Side-chain swaps in a minibinder for an archaeal Pvc16 domain protein

The target is an archaeal Pvc16 N-terminal domain-containing protein, possibly just one domain of it. All structures and binding effects here are predicted by computer, and none is measured in a laboratory.

Target sequence: MAVLRDVGLSLKKLLQQKITELSQENSIIFESPADIEPTANPRLSIFLYQVAENTYLRNTGSEPVNTDRMRYPPLTLDLHYIFTPYHQNREIELIILERLMQVFHDNPVIRDAMLEGSLKESGNDEIRIVSNNLKLEEISQLWERFPNKAFKISISYILTPVRIPSEKEPVKVAKVKEKDIRVLVTDTVR

Starting design: GKDSKEEAEKAFERFVRRMLRKIERAARKAGKKNPKAYEVAEDFNQLAAVMLKEFKKAENADEAENVRRQFEDFVEYYLRKLEELAQ

Co-folded model of the target and the binder:
Amino acid sequence: MAVLRDVGLSLKKLLQQKITELSQENSIIFESPADIEPTANPRLSIFLYQVAENTYLRNTGSEPVNTDRMRYPPLTLDLHYIFTPYHQNREIELIILERLMQVFHDNPVIRDAMLEGSLKESGNDEIRIVSNNLKLEEISQLWERFPNKAFKISISYILTPVRIPSEKEPVKVAKVKEKDIRVLVTDTVR
Amino acid sequence: GKDSKEEAEKAFERFVRRMLRKIERAARKAGKKNPKAYEVAEDFNQLAAVMLKEFKKAENADEAENVRRQFEDFVEYYLRKLEELAQ
């Protein structure tokens, strides 16, 4: 089971299928910009820079559609990626970046044949690609963590939800009272 | 200003809550024929949490509007998917 790896491979598959500049086998790497050797010649770095647990919302004014709960539910994650194009010609870097944004705009759900490995068997039938509003300060702070690397234009997306199943046997439990879920929804931003 | 941002966040949250209810109703209808509909609704709830966080991170109207438009596109996607599952 390699859910985090297989999400990255699914992103690679989608981008290679849609973007000519990335179609060569070694065009896409998953390494941090910090780890890319000067002699490497990638066209795109797909770097998972943050893994966060997903916050669940439920409408407090409605009955839950399915109130059964599993003992040992999966970990539900939001995966934060930064995408950095690489080319000796900066115009081609911008072309790669533009096409990447277009592909994700046109294909915001990874599903079916685009899901690599055992993602579907792990409960990952569909994974959404959400634009991530990184501020210049946040991007700058990330690049400060790449010693001896010049700042490069990058764009960020969040992949959600991504589930990692528990190794414990799932067991249905008694219905959960809505009050626990309502607390998360009613205090949403502060 | 800060009051204007808070008003926009509250308005977006009300919109998200309205869409959660709409998705739940569609999932209940589709779930009579296909229990996969309940998983679709749960996925939408988790997506909505991400979209609310992104909206709150927005520092200007353009960023906030982009989040809202992407959320609306996802709502349309989920409603179509639930309609297909109801068939």
């Amino acid at each position: 089971m390699a859910v985090l790896r297989d999400v990255g491979l699914s992103l690679k598959k989608l981008l290679q299928q849609k973007i000519t500049e990335l179609s060569q086998e070694n065009s896409i790497i998953f390494e941090s910009p910090a780890d890319i050797e000067p002699t490497a010649n990638p066209r795109l770095s797909i770097f998972l820079y943050q893994v966060a647990e997903n916050t669940y919302l439920r409408n407090t004014g409605s009955e839950p559609v399915n109130t059964d709960r599993m003992r040992y539910p999966p970990l539900t994650l939001d995966l934060h990626y930064i995408f950095t194009p690489y080319h000796q010609n900066r115009e081609i870097e911008l072309i790669i970046l533009e096409r990447l944004m277009q592909v994700f705009h046109d294909n915001p759900v990874i599903r079916d044949a685009m899901l690599e490995g055992s993602l579907k068997e792990s409960g990952n039938d569909e994974i959404r690609i959400v634009s991530n509003n990184l501020k210049l300060e946040e991007i700058s702070q990330l690049w400060e963590r790449f010693p001896n690397k010049a700042f490069k234009i990058s764009i960020s997306y969040i992949l959600t939800p991504v589930r990692i199943p528990s190794e414990k046997e799932p067991v249905k439990v008694a219905k959960v009272k809505e009050k626990d879920i309502r607390v998360l929804v009613t205090d949403t931003v502060r | 200003g800060k009051d204007s941002k808070e008003e926009a966040e509250k308005a977006f949250e009300r919109f998200v809550r309205r869409m959660l209810r709409k998705i739940e109703r569609a999932a209940r209808k589709a779930g009579k024929k296909n229990p996969k509909a309940y998983e679709v609704a749960e996925d939408f709830n988790q997506l909505a949490a991400v979209m609310l966080k992104e909206f709150k991170k927005a520092e200007n109207a353009d960023e906030a509007e982009n989040v809202r438009r992407q959320f609306e596109d996802f709502v349309e996607y989920y409603l179509r998917k639930l309609e297909e599952l109801a068939q």

The binder has 87 residues in three helices. Helix 2 lies across the target's Asn54 to Leu57 loop and a strand surface that includes Arg128, Val130, Ile158, Thr160 and Arg163. Helix 3 runs alongside, reaching the target's Pro108, Val109 and Glu126, while helix 1 touches its Leu57 and Val65. Each design below swaps binder residues in the parent, meaning the best design so far, and is compared with it.

1. The first design has asparagine in place of Leu20, leucine in place of Glu39 and glutamine in place of Met51. Leu20 rests on the target's Leu57, Glu39 sits near its like-charged Asp125, and Met51 covers its Val130. The calculation strongly disfavors the combination and finds no reliable placement. Turning greasy contacts polar may be the cost.

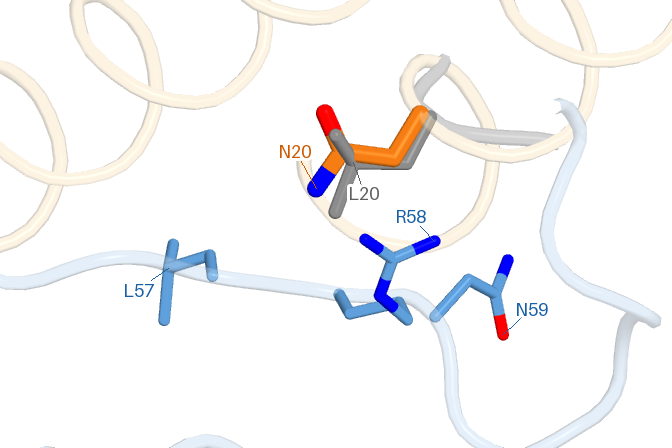
Asparagine in place of Leu20, overlaid on the parent's pose near target Leu57 and Arg58, with the old side chain gray, the new one orange and target residues blue. The close-ups each come from a single predicted structure, whose polar contacts are dashed; the description keeps to bonds found in a majority of the models.

2. Helix 3 takes glutamine in place of Glu63 and tyrosine in place of Val67, both of which only graze the target's Asn133. Predicted affinity decreases sharply, and the docking becomes uncertain. Such faint contacts do not explain the loss, though tyrosine may be too bulky here.

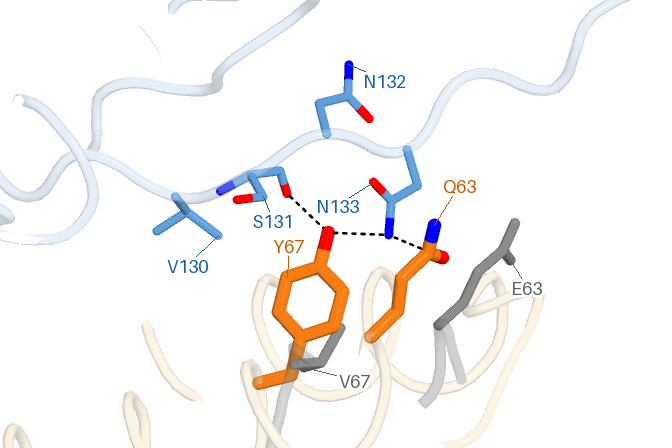
Glutamine in place of Glu63 and tyrosine in place of Val67, beside target Val130 to Asn133.

3. This design puts lysine in place of Pro35, which has no lasting target contact, and leucine in place of Gln46, which nestles among the target's Asn54, Tyr56, Thr76 and Pro161 and hydrogen-bonds to its Arg163. The pair is predicted to boost binding and is carried forward. The binder shifts, and Lys35 stays clear of the target. Leu46 gives up the Arg163 bond but keeps the packing and a backbone hydrogen bond to Asn54. This niche may suit a nonpolar side chain, although neither swap is tested alone.

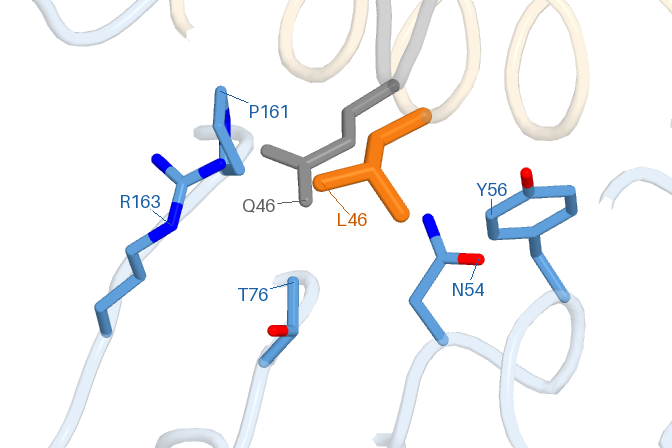
Leucine in place of Gln46, among target Asn54, Tyr56, Thr76, Pro161 and Arg163.

4. Next come serine in place of Leu46, methionine in place of Gln70 and leucine in place of Phe74. Leu46 fills the niche just described, Gln70 hydrogen-bonds to the target backbone at Ile129 and Ser131, and Phe74 lies against the target's Pro108, Arg128 and Val130. The design is computed to be highly unfavorable, with no dependable pose. Smaller side chains probably leave gaps, and methionine cannot reproduce the amide's hydrogen bonds.

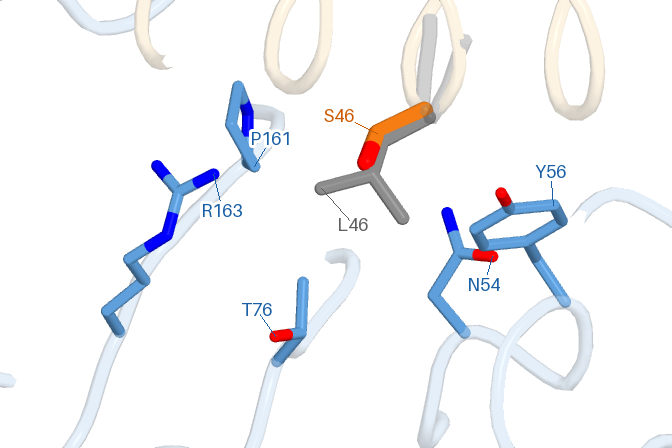
Serine in place of Leu46, overlaid on the parent's pose near target Asn54, Tyr56 and Pro161.

5. The swaps are glutamine in place of Asp43 and arginine in place of Tyr77. Asp43 forms salt bridges with the target's Arg128 and Arg163, while Tyr77 packs against its Val109 and Glu126 and hydrogen-bonds to Arg111 and Glu126. Predicted affinity decreases steeply, and no clear binding mode emerges. Removing an acid and adding a base may sit badly with this arginine-rich surface.

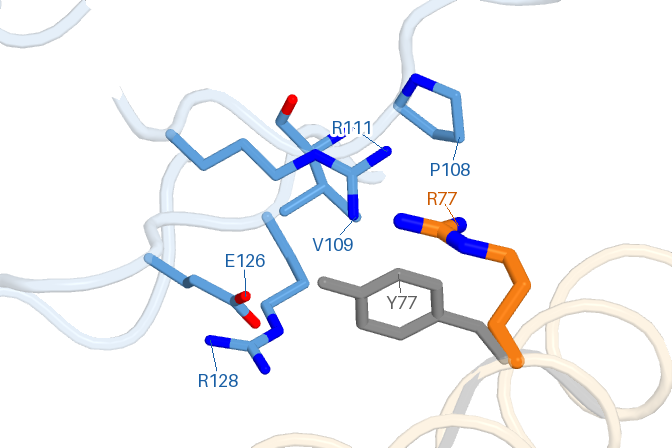
Arginine in place of Tyr77, overlaid on the parent's pose near target Val109, Arg111 and Glu126.

6. Here the binder gets tyrosine in place of Leu52, which touches the target's Leu184, and arginine in place of Glu63, which brushes its Asn133. These swaps are predicted to diminish binding greatly. Tyr52 finds no stable partner, Arg63 still only brushes Asn133, and the binder moves, costing Tyr77 its packing on target Glu126. The larger side chains seem to disturb the fit without adding to it.

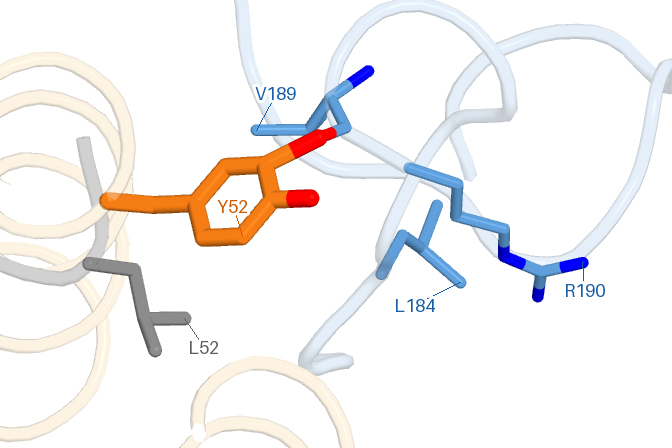
Tyrosine in place of Leu52, with target Leu184, Val189 and Arg190.

7. Helix 2 receives aspartate in place of Glu42, proline in place of Leu47 and methionine in place of Leu52. The old residues respectively skim the target's Arg163, lean on its Arg128 and touch its Leu184. The calculation strongly disfavors this design and cannot place it with confidence. Proline is the likeliest cause, since it lacks the backbone NH that a mid-helix position needs.

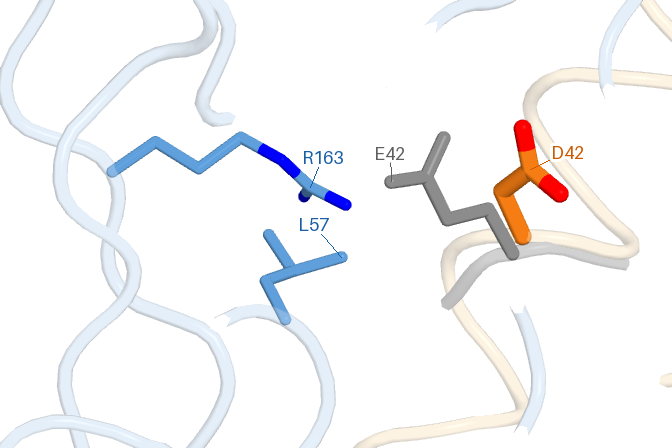
Aspartate in place of Glu42, overlaid on the parent's pose near target Leu57 and Arg163.

8. This design carries tyrosine in place of Leu20, which now contacts the target's Leu184, and arginine in place of Lys57, which meets its Asn132 and Asn133. Predicted affinity decreases. In a shifted pose, Arg57 hydrogen-bonds to the target's Asn133 and Lys135 and pairs with its Glu138, but Tyr20 has no regular contact. The new polar links, probably exposed to water, may not repay the lost packing.

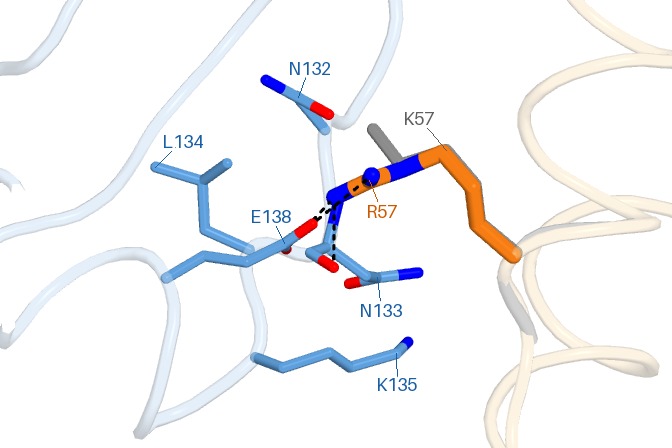
Arginine in place of Lys57, near target Asn132 to Lys135 and Glu138.

9. Serine goes in place of Arg21, which has no consistent target partner, and leucine in place of Tyr77, which engages the target's Val109, Arg111 and Glu126. The result is computed to be unfavorable. Neither new residue holds on to the target, and the binder slides, gaining contact with target Leu57 while Lys81 stops packing on target Glu126. Leucine likely lacks the reach and hydroxyl that serve tyrosine here.

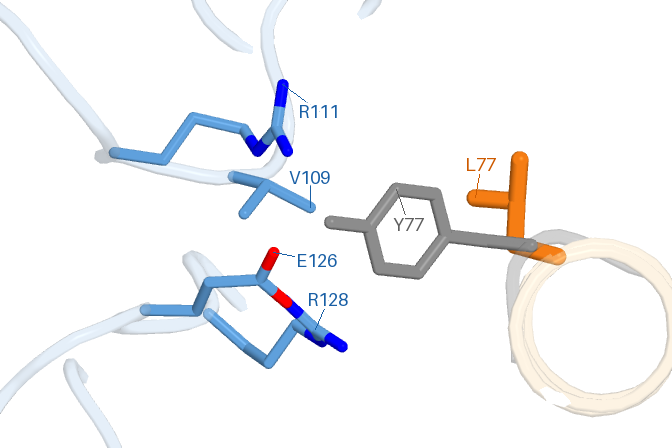
Leucine in place of Tyr77, with target Val109, Arg111, Glu126 and Arg128.

10. This design combines isoleucine in place of Glu42, at the fringe of the target's Arg163, with tyrosine in place of Leu52, next to its Leu184. It is disfavored by the calculation. Ile42 meets the target's Leu57, Val176, Asp180 and Ile181, and Tyr52 meets its Val189, but the binder's Leu46 loses hold of target Asn54. Contacts with the target's C-terminal stretch may be a poor trade for that central one.

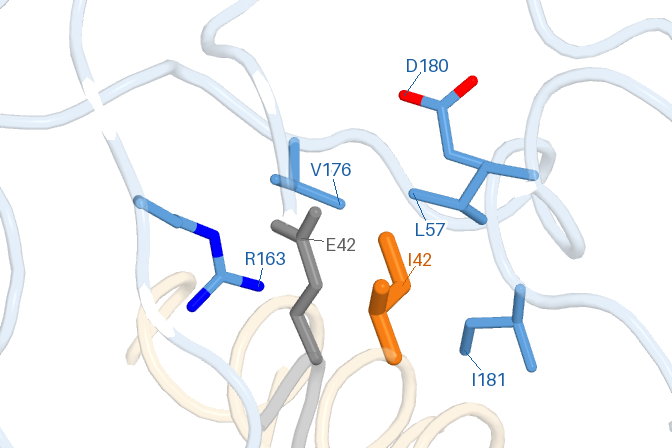
Isoleucine in place of Glu42, with target Leu57, Val176, Asp180 and Ile181.

11. The swaps are serine in place of Arg17, tryptophan in place of Ala49 and tryptophan in place of Tyr77. Arg17 lightly touches the target's Val185, Ala49 skims its Asn54 and Leu184, and Tyr77 bonds to its Arg111 and Glu126. Together they are predicted to diminish binding. Ser17 makes no lasting contact, and Trp49 reaches target Tyr56. Trp77 keeps tyrosine's packing but not its hydrogen bonds, suggesting that a ring alone is not enough.

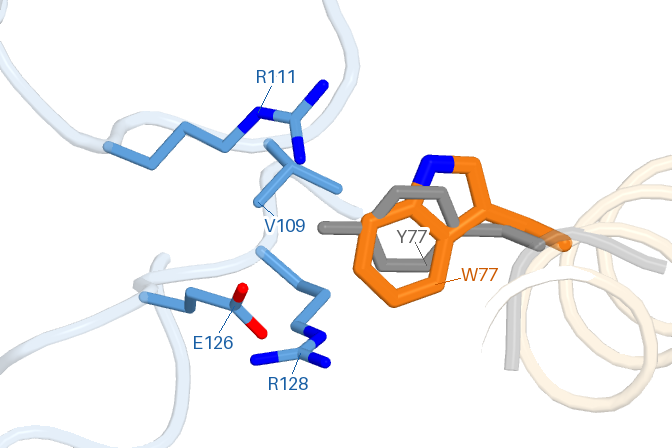
Tryptophan in place of Tyr77, with target Val109, Arg111, Glu126 and Arg128.

12. Now the binder has histidine in place of Arg21, aspartate in place of Glu42 and leucine in place of Lys81. The first two old residues contact little or nothing, whereas Lys81 forms a salt bridge with the target's Glu126. Predicted affinity decreases greatly, with no trustworthy pose. Losing that bridge without a replacement may matter, as may aspartate's weak preference for helices.

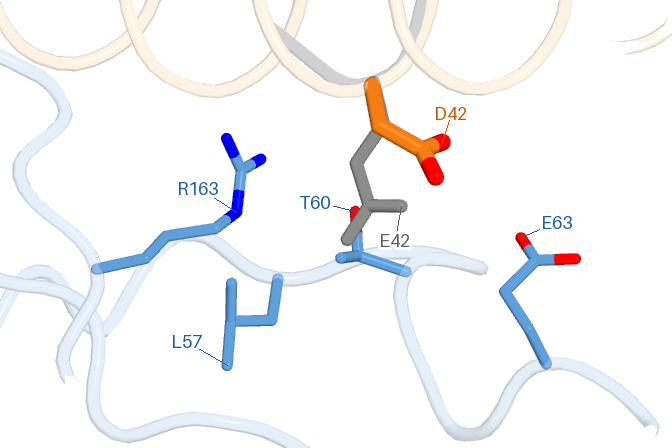
Aspartate in place of Glu42, with target Leu57, Thr60, Glu63 and Arg163.

13. This design has glutamine in place of Lys36, asparagine in place of Asp43 and lysine in place of Tyr78. Lys36 pairs with the target's Asp125, Asp43 with its Arg128 and Arg163, and Tyr78 packs against and hydrogen-bonds to Arg128. The set is computed to be very unfavorable, and its placement is unresolved. Plausibly, target Arg128 is left facing a repelling lysine with no acid to balance it.

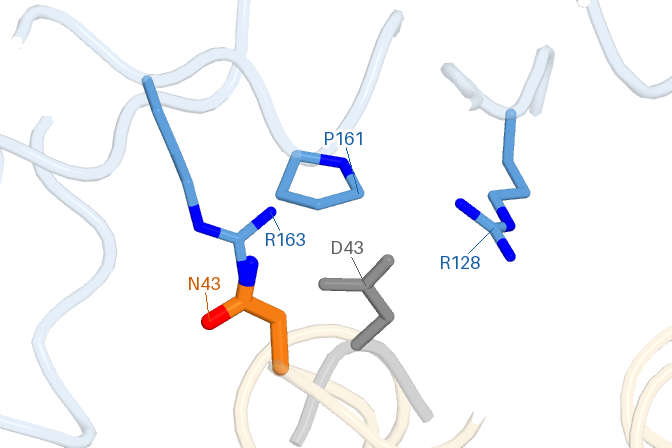
Asparagine in place of Asp43, overlaid on the parent's pose near target Arg128, Pro161 and Arg163.

14. Glutamate goes in place of Met51, which covers the target's Val130, and arginine in place of Tyr77, which lies by its Val109, Arg111 and Glu126. The calculation heavily disfavors the pair and yields no convincing complex. Burying an acid against valine is probably costly, and Arg77 would approach the like-charged target Arg111.

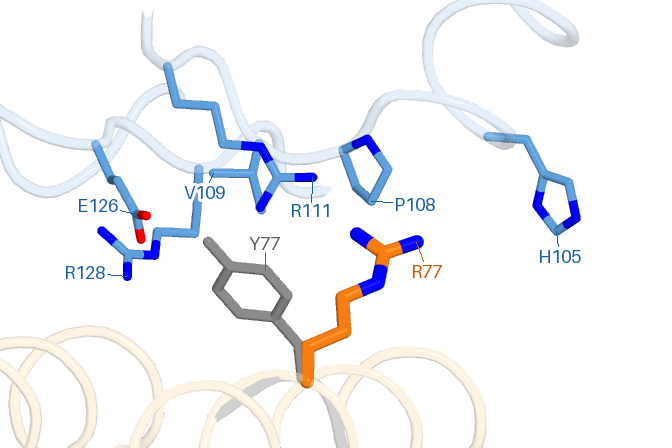
Arginine in place of Tyr77, overlaid on the parent's pose near target Val109, Arg111 and Glu126.

15. Helix 2 takes arginine in place of Glu39, which sits near the target's acidic Asp125, and glutamine in place of Glu42, which hardly reaches its Arg163. Predicted affinity increases, and this design becomes the parent. Arg39 hydrogen-bonds to the target's Gly123 backbone and packs against its Arg163 despite their shared charge. Gln42 settles on the target's Tyr56 and Glu63. As the binder shifts, its Glu24 pairs with target Arg58 and its Asn45 bonds to the same loop, though Lys36 loses its salt bridge. Relief of acid-to-acid repulsion and a closer fit to the loop may both contribute.

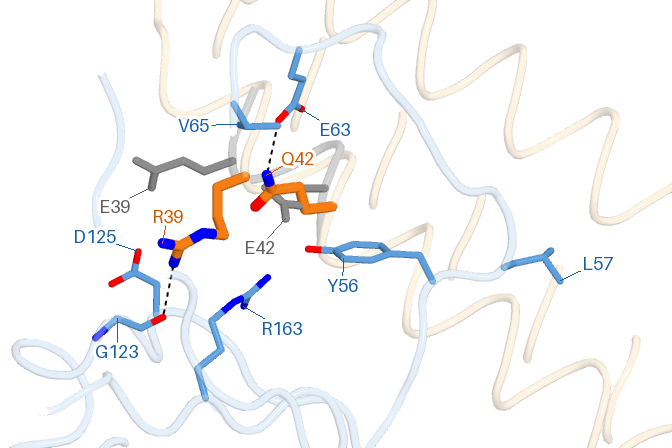
Arginine in place of Glu39 and glutamine in place of Glu42, with target Tyr56, Glu63, Gly123, Asp125 and Arg163.

16. The next design has serine in place of Asn45 and isoleucine in place of Val50. Asn45 lies on the target's Tyr56 and hydrogen-bonds to its backbone at Leu57 and Arg58, while Val50 touches its Thr160. The swaps are predicted to diminish binding severely. Ser45 keeps only a backbone-to-backbone bond with Leu57, and Ile50 still meets Thr160. Helix 1 gains contacts, but salt bridges to target Arg58 and Arg128 vanish, as does Met51's packing on target Val130. Serine may be too short to hold the loop, or isoleucine may wedge the surfaces apart.

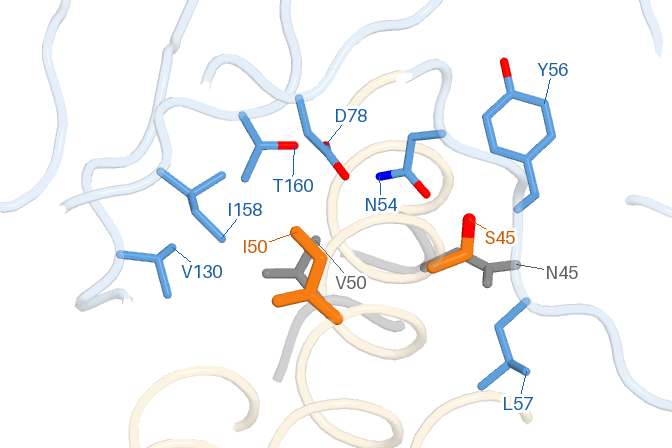
Serine in place of Asn45 and isoleucine in place of Val50, with target Tyr56, Leu57, Val130 and Thr160.

17. This design brings tyrosine in place of Val40, asparagine in place of Asp43 and aspartate in place of Tyr78. Val40 has no regular target contact, Asp43 pairs with the target's Arg128 and Arg163, and Tyr78 leans on and bonds to Arg128. The combination is favored by the calculation and becomes the parent. Tyr40 packs against and hydrogen-bonds to target Glu126, which loses its salt bridge with Lys81. Asn43 hydrogen-bonds to Arg163, and Asp78 takes over the bridge to Arg128 despite lying near Glu126. Design 13 also contains Asn43, but with lysine at 78, so the difference may lie in keeping an acidic partner for Arg128.

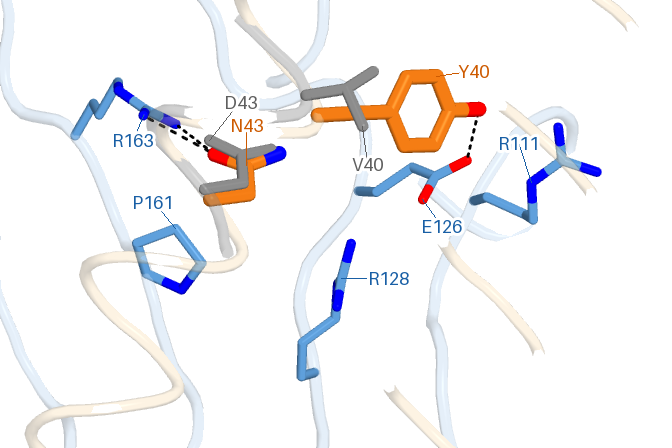
Tyrosine in place of Val40 and asparagine in place of Asp43, with target Glu126, Arg128, Pro161 and Arg163.

18. The swaps are arginine in place of Gln42, which rests on the target's Tyr56, and leucine in place of Asn43, which touches its Pro161 and hydrogen-bonds to its Arg163. Predicted affinity decreases. Arg42 contacts target Glu63 instead, and Leu43 packs on Pro161 and Arg163 without a hydrogen bond. The binder's Arg39 and Tyr40 also lose their hydrogen bonds, and new salt bridges to target Asp125 apparently do not make up for this.

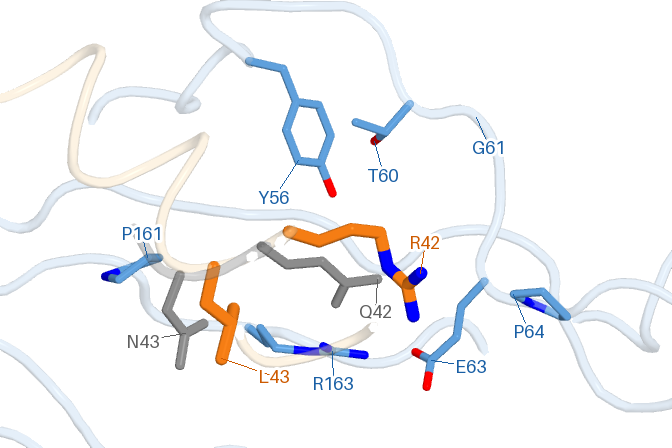
Arginine in place of Gln42 and leucine in place of Asn43, with target Tyr56, Glu63, Pro161 and Arg163.

Design 17 is the best overall, with a confidently modelled interface and much higher predicted affinity than the start. It accumulates Lys35, Arg39, Tyr40, Gln42, Asn43, Leu46 and Asp78.

Final design: GKDSKEEAEKAFERFVRRMLRKIERAARKAGKKNKKAYRYAQNFNLLAAVMLKEFKKAENADEAENVRRQFEDFVEYDLRKLEELAQ

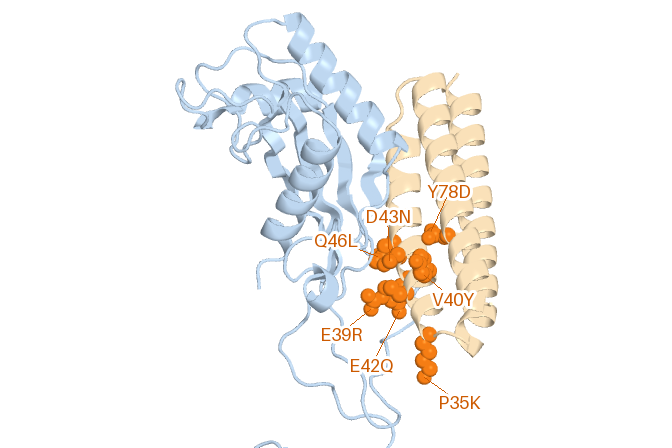
The final complex, with the target pale blue, the binder pale orange and side chains that differ from the start as orange spheres.

Because the swaps come in groups, the lessons for single positions are inferences. The predictions favor a nonpolar core on the binder: Leu46 in the niche by target Tyr56 and Pro161, Val50 and Met51 over target Val130, and Leu47 and Phe74 against target Arg128. Leu20 and Leu52 add cover for target Leu57.

Around that core, they favor precise polar partners. The binder's Asn45 and Gln70 bond to the target backbone, its Tyr40 and Tyr77 bond to target Glu126, and its Asn43 bonds to target Arg163. An acid at 43 or 78 serves target Arg128, while arginine at 39 with glutamine at 42 is preferred to the original glutamates.

The predictions argue against shrinking the core or making it polar, replacing Tyr77, putting proline inside helix 2, facing target Arg128 with positive charge, and trading central contacts for peripheral ones.